# Ranking nanobody variants against a bacterial DUF4186 protein

The target is a bacterial DUF4186 domain-containing protein.

Target sequence: MNTFDPLFARLSRSPFRSRFRLGTKERQYCWDKGAEVIDQHAADFVAKRLAPAAPVNDGKQTPMRGHPVFIAQHATATCCRGCLAKWHNIAQGQPLSDEQQQYVVAVIHHWLVLQMNTP

Starting nanobody, numbered sequentially along the chain: EVQLVESGGGLVQPGGSLTLSCAASGSIDNLVIMAWYRQAPGKKRELVAEIYSYDFINYMDSVKGRFTISRDNAKNSVYLQMNSLRAEDTAVYYCAAYLRRRRHEYTPHWGQGTLVTVSS

Modelled complex:
Amino acid sequence: MNTFDPLFARLSRSPFRSRFRLGTKERQYCWDKGAEVIDQHAADFVAKRLAPAAPVNDGKQTPMRGHPVFIAQHATATCCRGCLAKWHNIAQGQPLSDEQQQYVVAVIHHWLVLQMNTP
Amino acid sequence: EVQLVESGGGLVQPGGSLTLSCAASGSIDNLVIMAWYRQAPGKKRELVAEIYSYDFINYMDSVKGRFTISRDNAKNSVYLQMNSLRAEDTAVYYCAAYLRRRRHEYTPHWGQGTLVTVSS
């Protein structure tokens, strides 16, 4: 049923990707803002930082900290165009389509939900 | 139409300070992001700092602790306080404004740029 199960199984086997966790401050931010607002923030970040065909700061498009979505992006390999190509079959060199941006936001959302449901 | 008016560039000695200003006017509904970019001769344009309408701020690593971005939503203005300037900071600095047209579509608007020269 869950279309992300194969992806998340693969992510769980990566030592780097599987280490990311939401800390107390990030969890509180998610609770204070709510899921709809966090999803809008994710959409904003993806549209600005990832969607262009040749994004600025190649390879460093996503900060390591500062927002729960950034942590989710590193955990799900949605943090740069190279990672999108390697982990998500989204080719470099073209702007992200609306559908590709929706997919990336959905992956981020899924990880955040799993984290918020973990004690 | 969106207009961005930049000011504050100039010549400064290493270790010095400058404040860049940028005011947005015109059709500026849904102005979500204001940002500063820079481009040095022979190099690609790079993001220096960005500030969202919901107060999220991000800096490139090399300017953290030295530069401060701030935003005045009432004046639709963004500022970049640059301290401890180095020769590597020499560039044309561009103000950018991103208006959300749709959930996944932003239209960037750019200023004309203001030159910052750090001479040693």

Every structure and binding outcome here comes from computation, and none has been measured.

## Step 1: Y54K

The binder's Tyr54, in CDR2, rests against target His41 and hydrogen-bonds to target Asp44. Y54K exchanges its ring for a flexible, positively charged chain.

The mutation is expected to weaken binding greatly, and the variant cannot be placed reliably on the target. Lysine could in principle pair with Asp44, but it probably cannot replace the ring's broad packing surface. The starting design remains the running best.

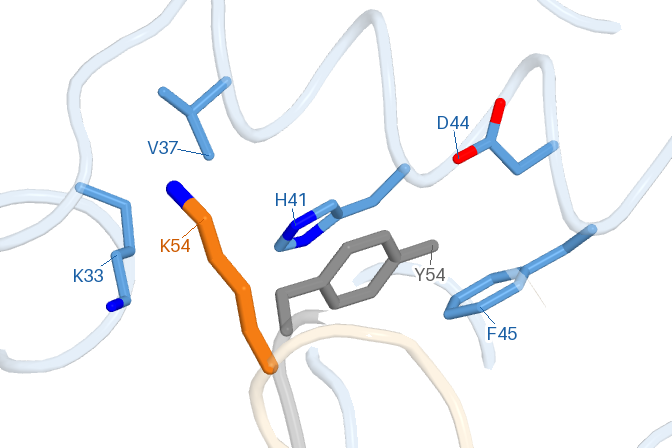
Y54K near target His41, Asp44 and Phe45, with the old side chain in gray, the new one in orange and target residues in blue. Dashes in these pictures mark polar contacts in a single prediction; a bond that most other predictions lack is treated as absent in the text.

## Step 2: R100Y

Arg100, in CDR3, lies against target Gln40 and forms a salt bridge with target Asp44. R100Y puts a neutral aromatic residue there.

The modelled interface after R100Y is plausibly about as stable as before. Tyr100 makes no lasting contact, and binder His104 loses touch with target Gln102. The arginine's salt bridge therefore seems dispensable, but with no gain the running best keeps Arg100.

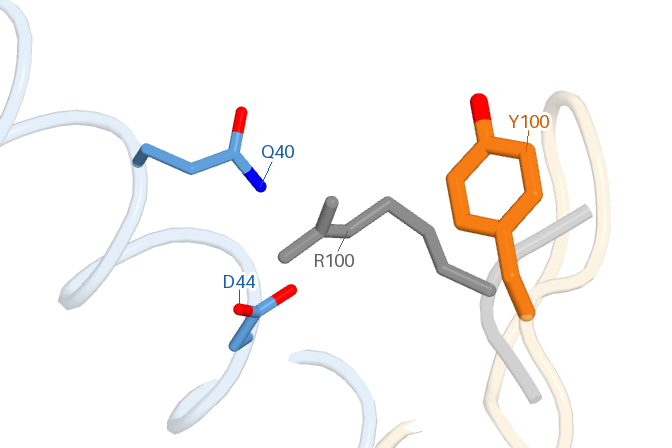
R100Y beside target Gln40 and Asp44.

## Step 3: N58D

Asn58, in CDR2, only grazes target Arg49 and Pro63. N58D keeps nearly the same shape and adds a negative charge.

Within the binder, this change increases predicted affinity for the target. Asp58 forms a salt bridge with Arg49, and the likely benefit is that a marginal contact becomes a charge pair without added bulk. N58D joins the running best.

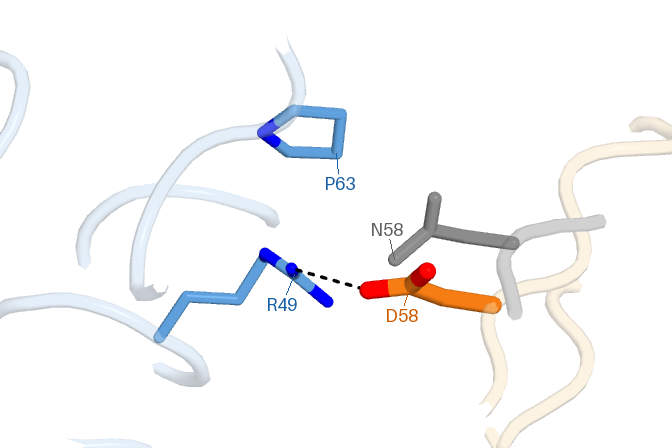
N58D with target Arg49 and Pro63.

## Step 4: I33E

Ile33, in CDR1, packs against target Lys48. I33E replaces this branched hydrophobic residue with an acidic one.

I33E is expected to weaken binding. Glu33 still touches Lys48 and adds a salt bridge to it, but binder Tyr37 loses its hydrogen bond to that lysine. Binder Phe56 and His104 also lose their packing with target Phe45 and Gln101, respectively. Lys48 already pairs with binder Glu50, so another acid may disturb more than it adds. Ile33 stays.

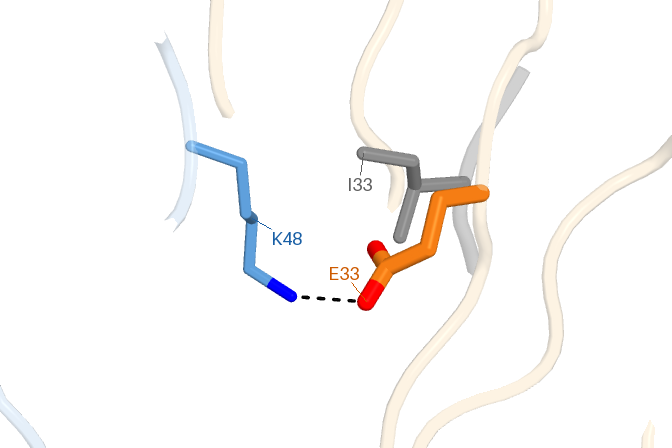
I33E next to target Lys48.

## Step 5: Y54F

In the running best, Tyr54 contacts target His41 and Phe45 and hydrogen-bonds to target Asp44. Y54F removes only its hydroxyl.

After Y54F, the predicted interface is plausibly more stable. Phe54 gives up the hydrogen bond and sits against His41, Asp44 and Phe45. Together with Y54K, this suggests that the ring is what matters here, and that the hydroxyl's bond may not repay the cost of taking it out of water. The running best now carries Y54F/N58D.

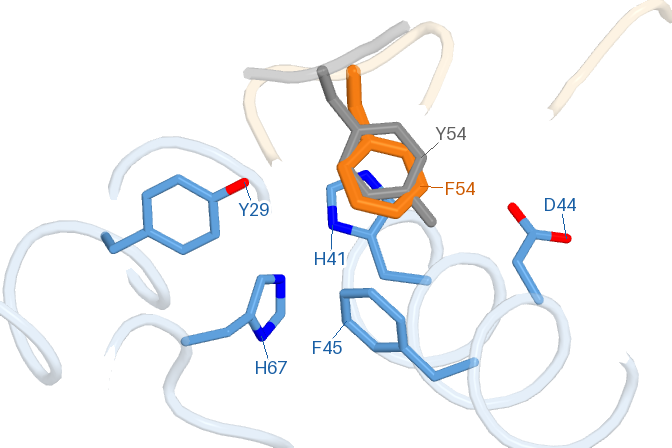
Y54F among target Tyr29, His41, Asp44, Phe45 and His67.

## Step 6: F56N

The ring of Phe56, in CDR2, nestles against target Phe45 and Phe70. F56N substitutes a small polar amide.

The change decreases the binder's computed affinity. Asn56 reaches both rings and adds a hydrogen bond to target Arg49, while binder Tyr106 loses its bond to the backbone of target Asp44. An amide is probably a poorer partner for this aromatic patch than another ring, and Phe56 is kept.

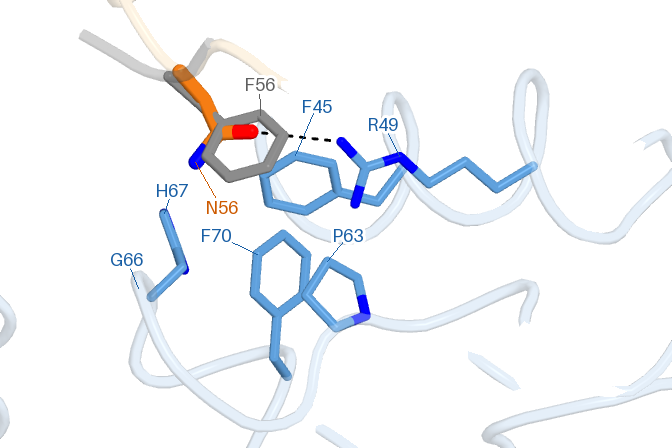
F56N with target Phe45, Arg49 and Phe70.

## Step 7: R100I

Binder Arg100 contacts target Gln40 and pairs with target Asp44. R100I introduces a shorter, hydrophobic side chain.

The mutation is expected to weaken binding, so Arg100 stays. Ile100 touches Asp44. Binder His104 stops packing against target Gln101 and Gln102, and binder Tyr106 gains contact with target Pro52 but loses its bond to the Asp44 backbone. Since tyrosine is tolerated here, the missing salt bridge is an insufficient explanation. Isoleucine's branching close to the backbone may instead unsettle CDR3.

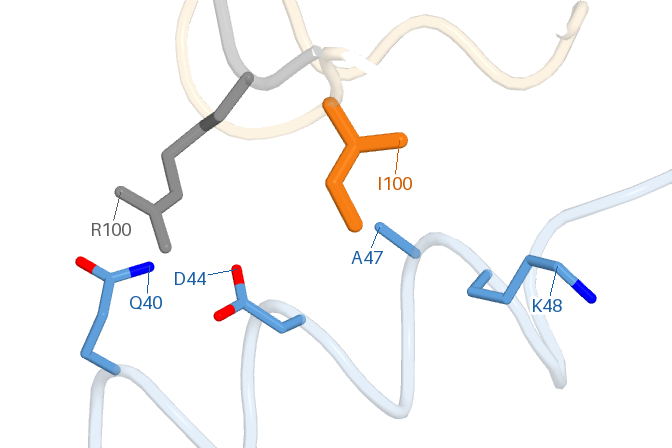
R100I near target Gln40, Asp44, Ala47 and Lys48.

## Step 8: D58Q

Binder Asp58 holds a salt bridge with target Arg49. D58Q replaces the acid with a longer, neutral amide.

The modelled interface is plausibly less stable after D58Q. Gln58 merely brushes target Arg49 and Pro63, as asparagine does in the starting design. Both amides rank below aspartate, which points to charge as the useful property. Asp58 is retained.

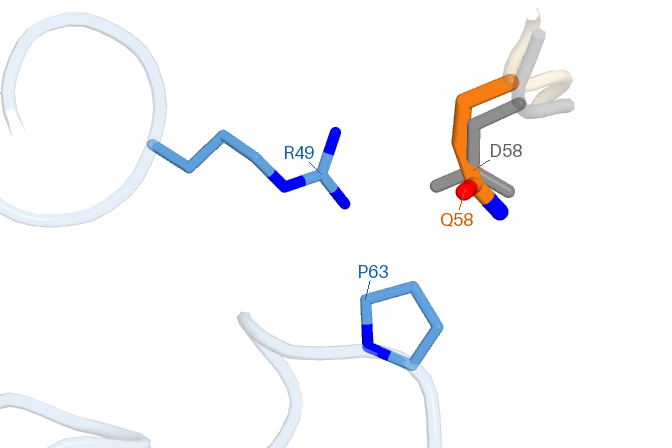
D58Q beside target Arg49 and Pro63.

## Step 9: Y52K

Tyr52, in CDR2, lies across target Asp44 and Phe45. Y52K turns it into a lysine.

This change sharply decreases predicted affinity, and no dependable bound arrangement emerges. Losing the ring probably removes important packing, and a positive charge near target Lys48 and Arg49 may add repulsion. The running best is unchanged.

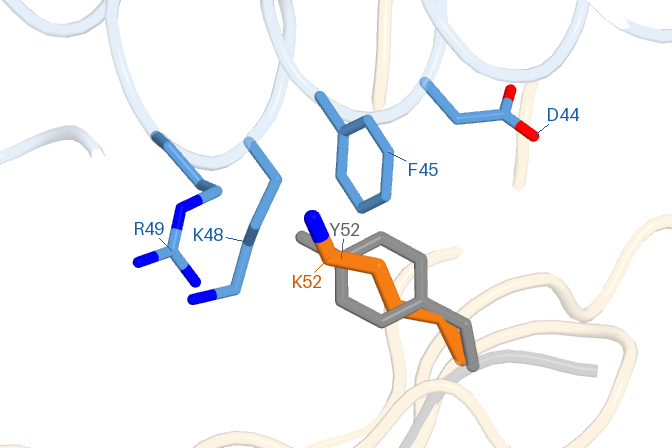
Y52K laid onto the earlier design's pose, with target Asp44, Phe45, Lys48 and Arg49.

## Step 10: D55I

Asp55, in CDR2, touches target Tyr29 and hydrogen-bonds to it. D55I makes the position hydrophobic.

D55I is expected to weaken binding. Ile55 finds no consistent partner on the target. The cost could come from the lost contact or from placing a greasy, branched residue where the loop suits a charged one, and this step alone cannot separate the two. Asp55 stays.

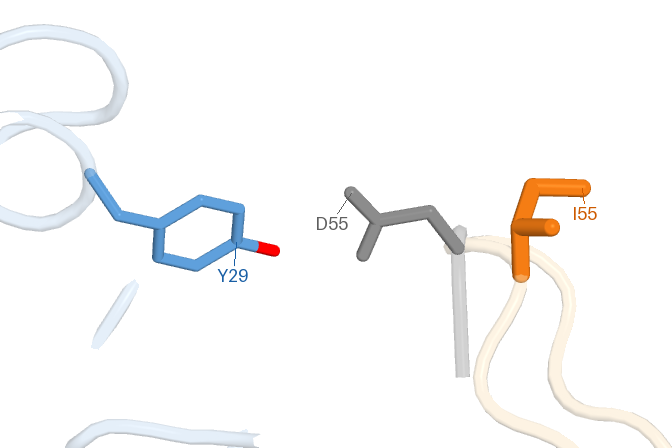
D55I next to target Tyr29.

## Step 11: E50R

Glu50, in CDR2, forms salt bridges with target Lys48 and Arg49. E50R reverses its charge.

The interface after E50R is predicted to be far less stable, and the binder's position on the target becomes uncertain. The likely reason is that a bulky positive group now faces the basic residues that glutamate attracts. The running best keeps Glu50.

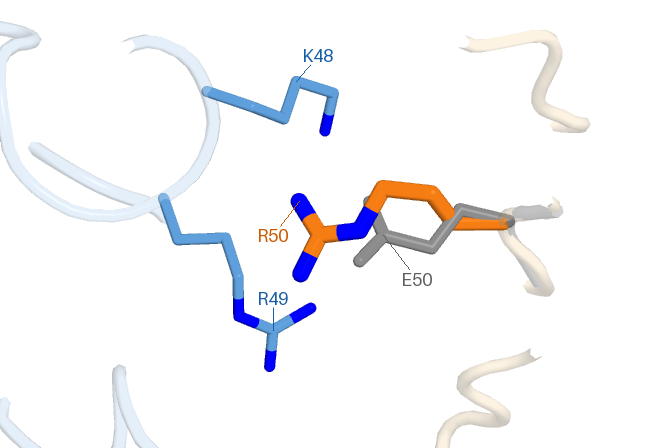
E50R laid onto the earlier design's pose, beside target Lys48 and Arg49.

## Step 12: I33D

Binder Ile33 offers a nonpolar surface to target Lys48. I33D puts a short acid in its place.

The change greatly decreases computed affinity and is set aside. Asp33 contacts Lys48 and forms a salt bridge with it, but binder Tyr37 loses its bond to the lysine, and binder Tyr52 and Phe54 lose contact with target Asp44. Both acids thus gain a charge pair yet rank lower. Lysine has a long hydrocarbon stem, which isoleucine may support without competing for the charged tip.

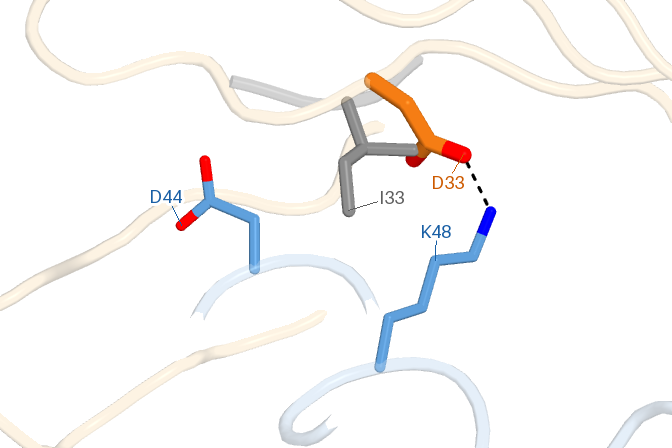
I33D with target Asp44 and Lys48.

## Step 13: D55E

Binder Asp55 meets target Tyr29 through packing and a hydrogen bond. D55E keeps the charge and lengthens the side chain by one carbon.

D55E is expected to leave binding about as it is. Glu55 has no persistent target contact, so the Tyr29 interaction appears to matter little. The contrast with isoleucine suggests that acidic or polar character is what counts here. The running best retains Asp55.

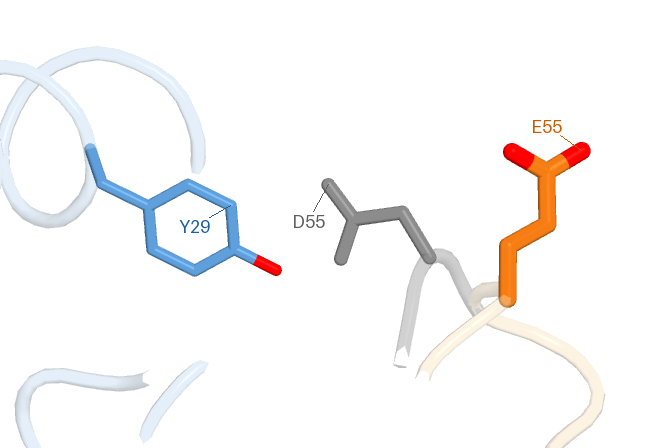
D55E beside target Tyr29.

## Step 14: E50P

Binder Glu50 pairs with target Lys48 and Arg49. E50P removes the charge and constrains the backbone.

The computed interface is plausibly much less stable, with no trustworthy placement of the binder. Losing the salt bridges is a likely cause shared with E50R, although proline may also distort the binder's own strand. Glu50 stays.

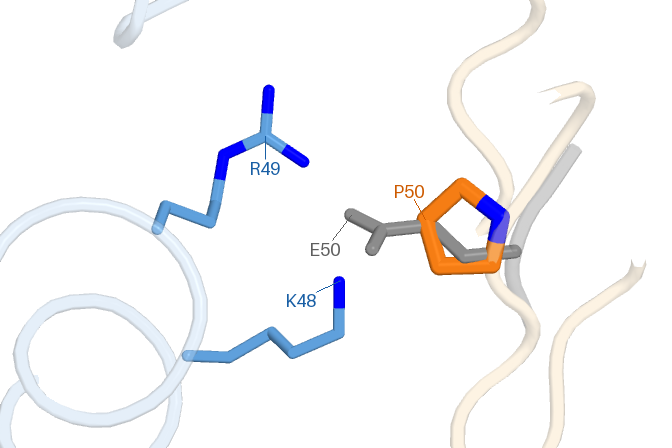
E50P laid onto the earlier design's pose, near target Lys48 and Arg49.

## Step 15: Y52I

Binder Tyr52 covers target Asp44 and Phe45. Y52I offers a hydrophobic side chain without a ring.

The change markedly decreases predicted affinity and is not carried forward. Ile52 touches only Phe45, and the binder shifts. Its Ser53 gains a hydrogen bond to target Asp44, its Asp55 a salt bridge with target Lys33, and its Phe56 a contact with target His67. Meanwhile, binder Val32 and Phe54 leave Asp44, and Phe54 also leaves target His41. Tyrosine's shape seems to seat the binder in a way that the new contacts cannot make up for.

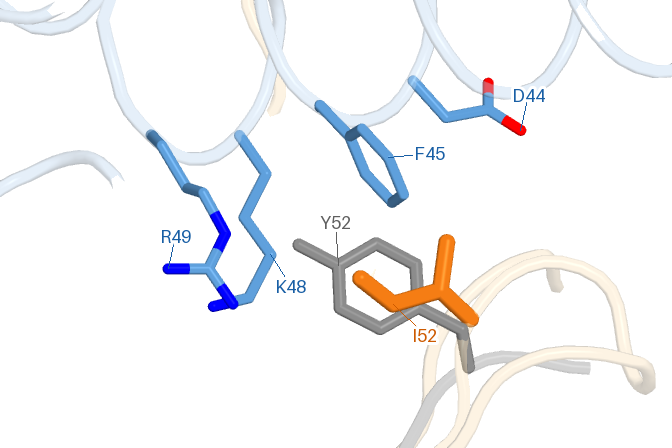
Y52I among target Asp44, Phe45, Lys48 and Arg49.

## Step 16: Y52H

Y52H replaces binder Tyr52, which rests on target Asp44 and Phe45, with a smaller, more polar ring.

The mutation is expected to weaken binding severely. His52 keeps only the Phe45 contact. Binder Glu50 gains packing against target Lys48, while binder Val32 loses contact with Asp44. These modest changes do not fully explain so large a drop, but all three replacements suggest a need for a large aromatic residue. Tyr52 remains.

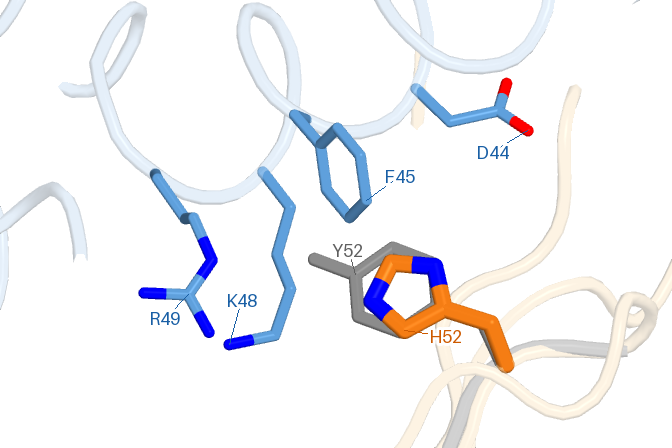
Y52H with target Asp44, Phe45, Lys48 and Arg49.

## Step 17: V32H

Val32, in CDR1, sits against target Asp44. V32H introduces a larger side chain capable of hydrogen bonding.

After V32H, the modelled interface is plausibly far less stable. His32 keeps the contact and adds a hydrogen bond to Asp44. However, binder Arg100 no longer packs against target Gln40, nor binder His104 against target Gln101 and Gln102. The extra bulk may push CDR3 out of position. Val32 is kept.

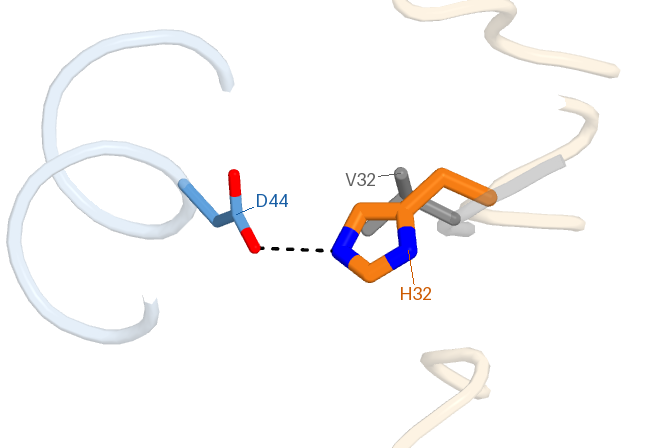
V32H next to target Asp44.

## Step 18: F56L

Binder Phe56 contacts target Phe45 and Phe70. F56L keeps the position hydrophobic but removes the ring.

The change decreases the binder's predicted affinity. Leu56 touches both phenylalanines and target His67. Binder Tyr52 gains a hydrogen bond to target Arg49, but it and binder Phe54 lose contact with target Asp44. Since both leucine and asparagine fall short, this patch probably favors a flat aromatic face. Phe56 stays.

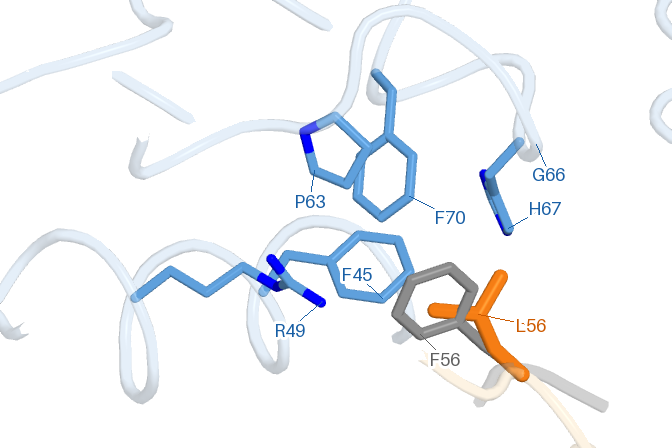
F56L among target Phe45, Arg49, His67 and Phe70.

## Step 19: Y106L

Tyr106, in CDR3, lies against target Asp44 and Ala47 and hydrogen-bonds to both the side chain and the backbone of Asp44. Y106L substitutes a smaller, nonpolar residue.

Y106L is expected to improve binding. Leu106 gives up those hydrogen bonds and packs against target Asp44, Ala47 and Lys48. Binder Arg102 gains a salt bridge with target Asp98, and binder His104 a backbone hydrogen bond with target Gln101, both also seen in the starting design. Binder Tyr52 and Phe54 lose contact with Asp44. Leucine may fit the helix surface better and let the rest of CDR3 settle. The mutation joins the running best.

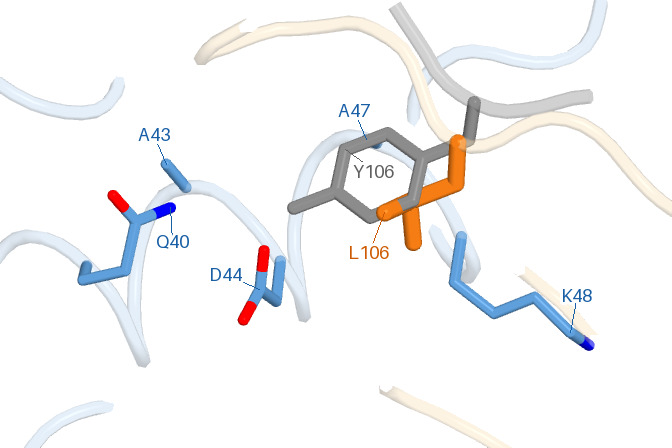
Y106L near target Asp44, Ala47 and Lys48.

## Y54F/N58D/Y106L

The best design overall carries Y54F/N58D/Y106L. It is predicted to bind far better than the starting design, and its interface is modelled with confidence.

Final sequence: EVQLVESGGGLVQPGGSLTLSCAASGSIDNLVIMAWYRQAPGKKRELVAEIYSFDFIDYMDSVKGRFTISRDNAKNSVYLQMNSLRAEDTAVYYCAAYLRRRRHELTPHWGQGTLVTVSS

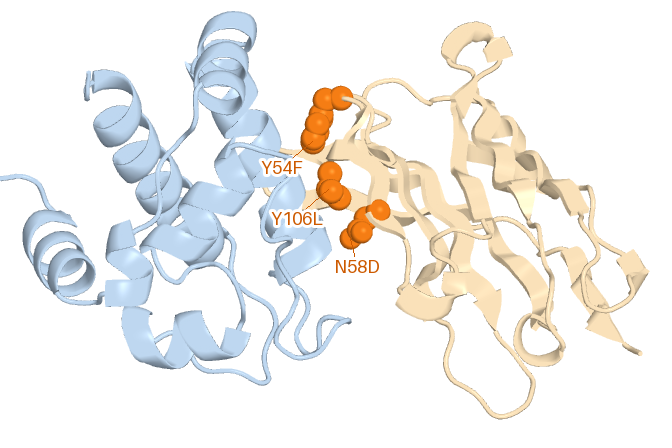
The whole final complex, with the target in pale blue, the binder in pale orange and the Y54F/N58D/Y106L side chains as orange spheres.

## What this target wants from a binder

The predictions favor a binder that covers the target's helical stretch from Gln40 to Arg49. At its basic end, target Lys48 and Arg49 call for well-placed acids: binder Glu50 pairs with both, and binder Asp58 with Arg49. The binder's other neighbors of Lys48 are uncharged, with Ile33, Tyr98 and Leu106 supplying packing and framework Tyr37 a hydrogen bond.

Over target His41, Phe45 and Phe70, the predictions favor large aromatic residues in CDR2, namely Tyr52, Phe54 and Phe56. Beside target Asp44, they prefer compact nonpolar residues at binder positions 32 and 106. Binder position 55 accepts either acid, and position 100 accepts arginine or tyrosine, while isoleucine is disfavored at both. Binder Arg102 and His104 extend the interface to target Asp98, Gln101 and Gln102, though no step tests them directly.

The changes to avoid, by these predictions, are replacing binder Glu50 or Tyr52, putting lysine at position 54, removing the ring at 56 or the charge at 58, crowding position 32 with histidine, and placing an acid at 33. A new salt bridge or hydrogen bond is not enough by itself: on this target, the predictions favor one only where the surrounding contacts survive.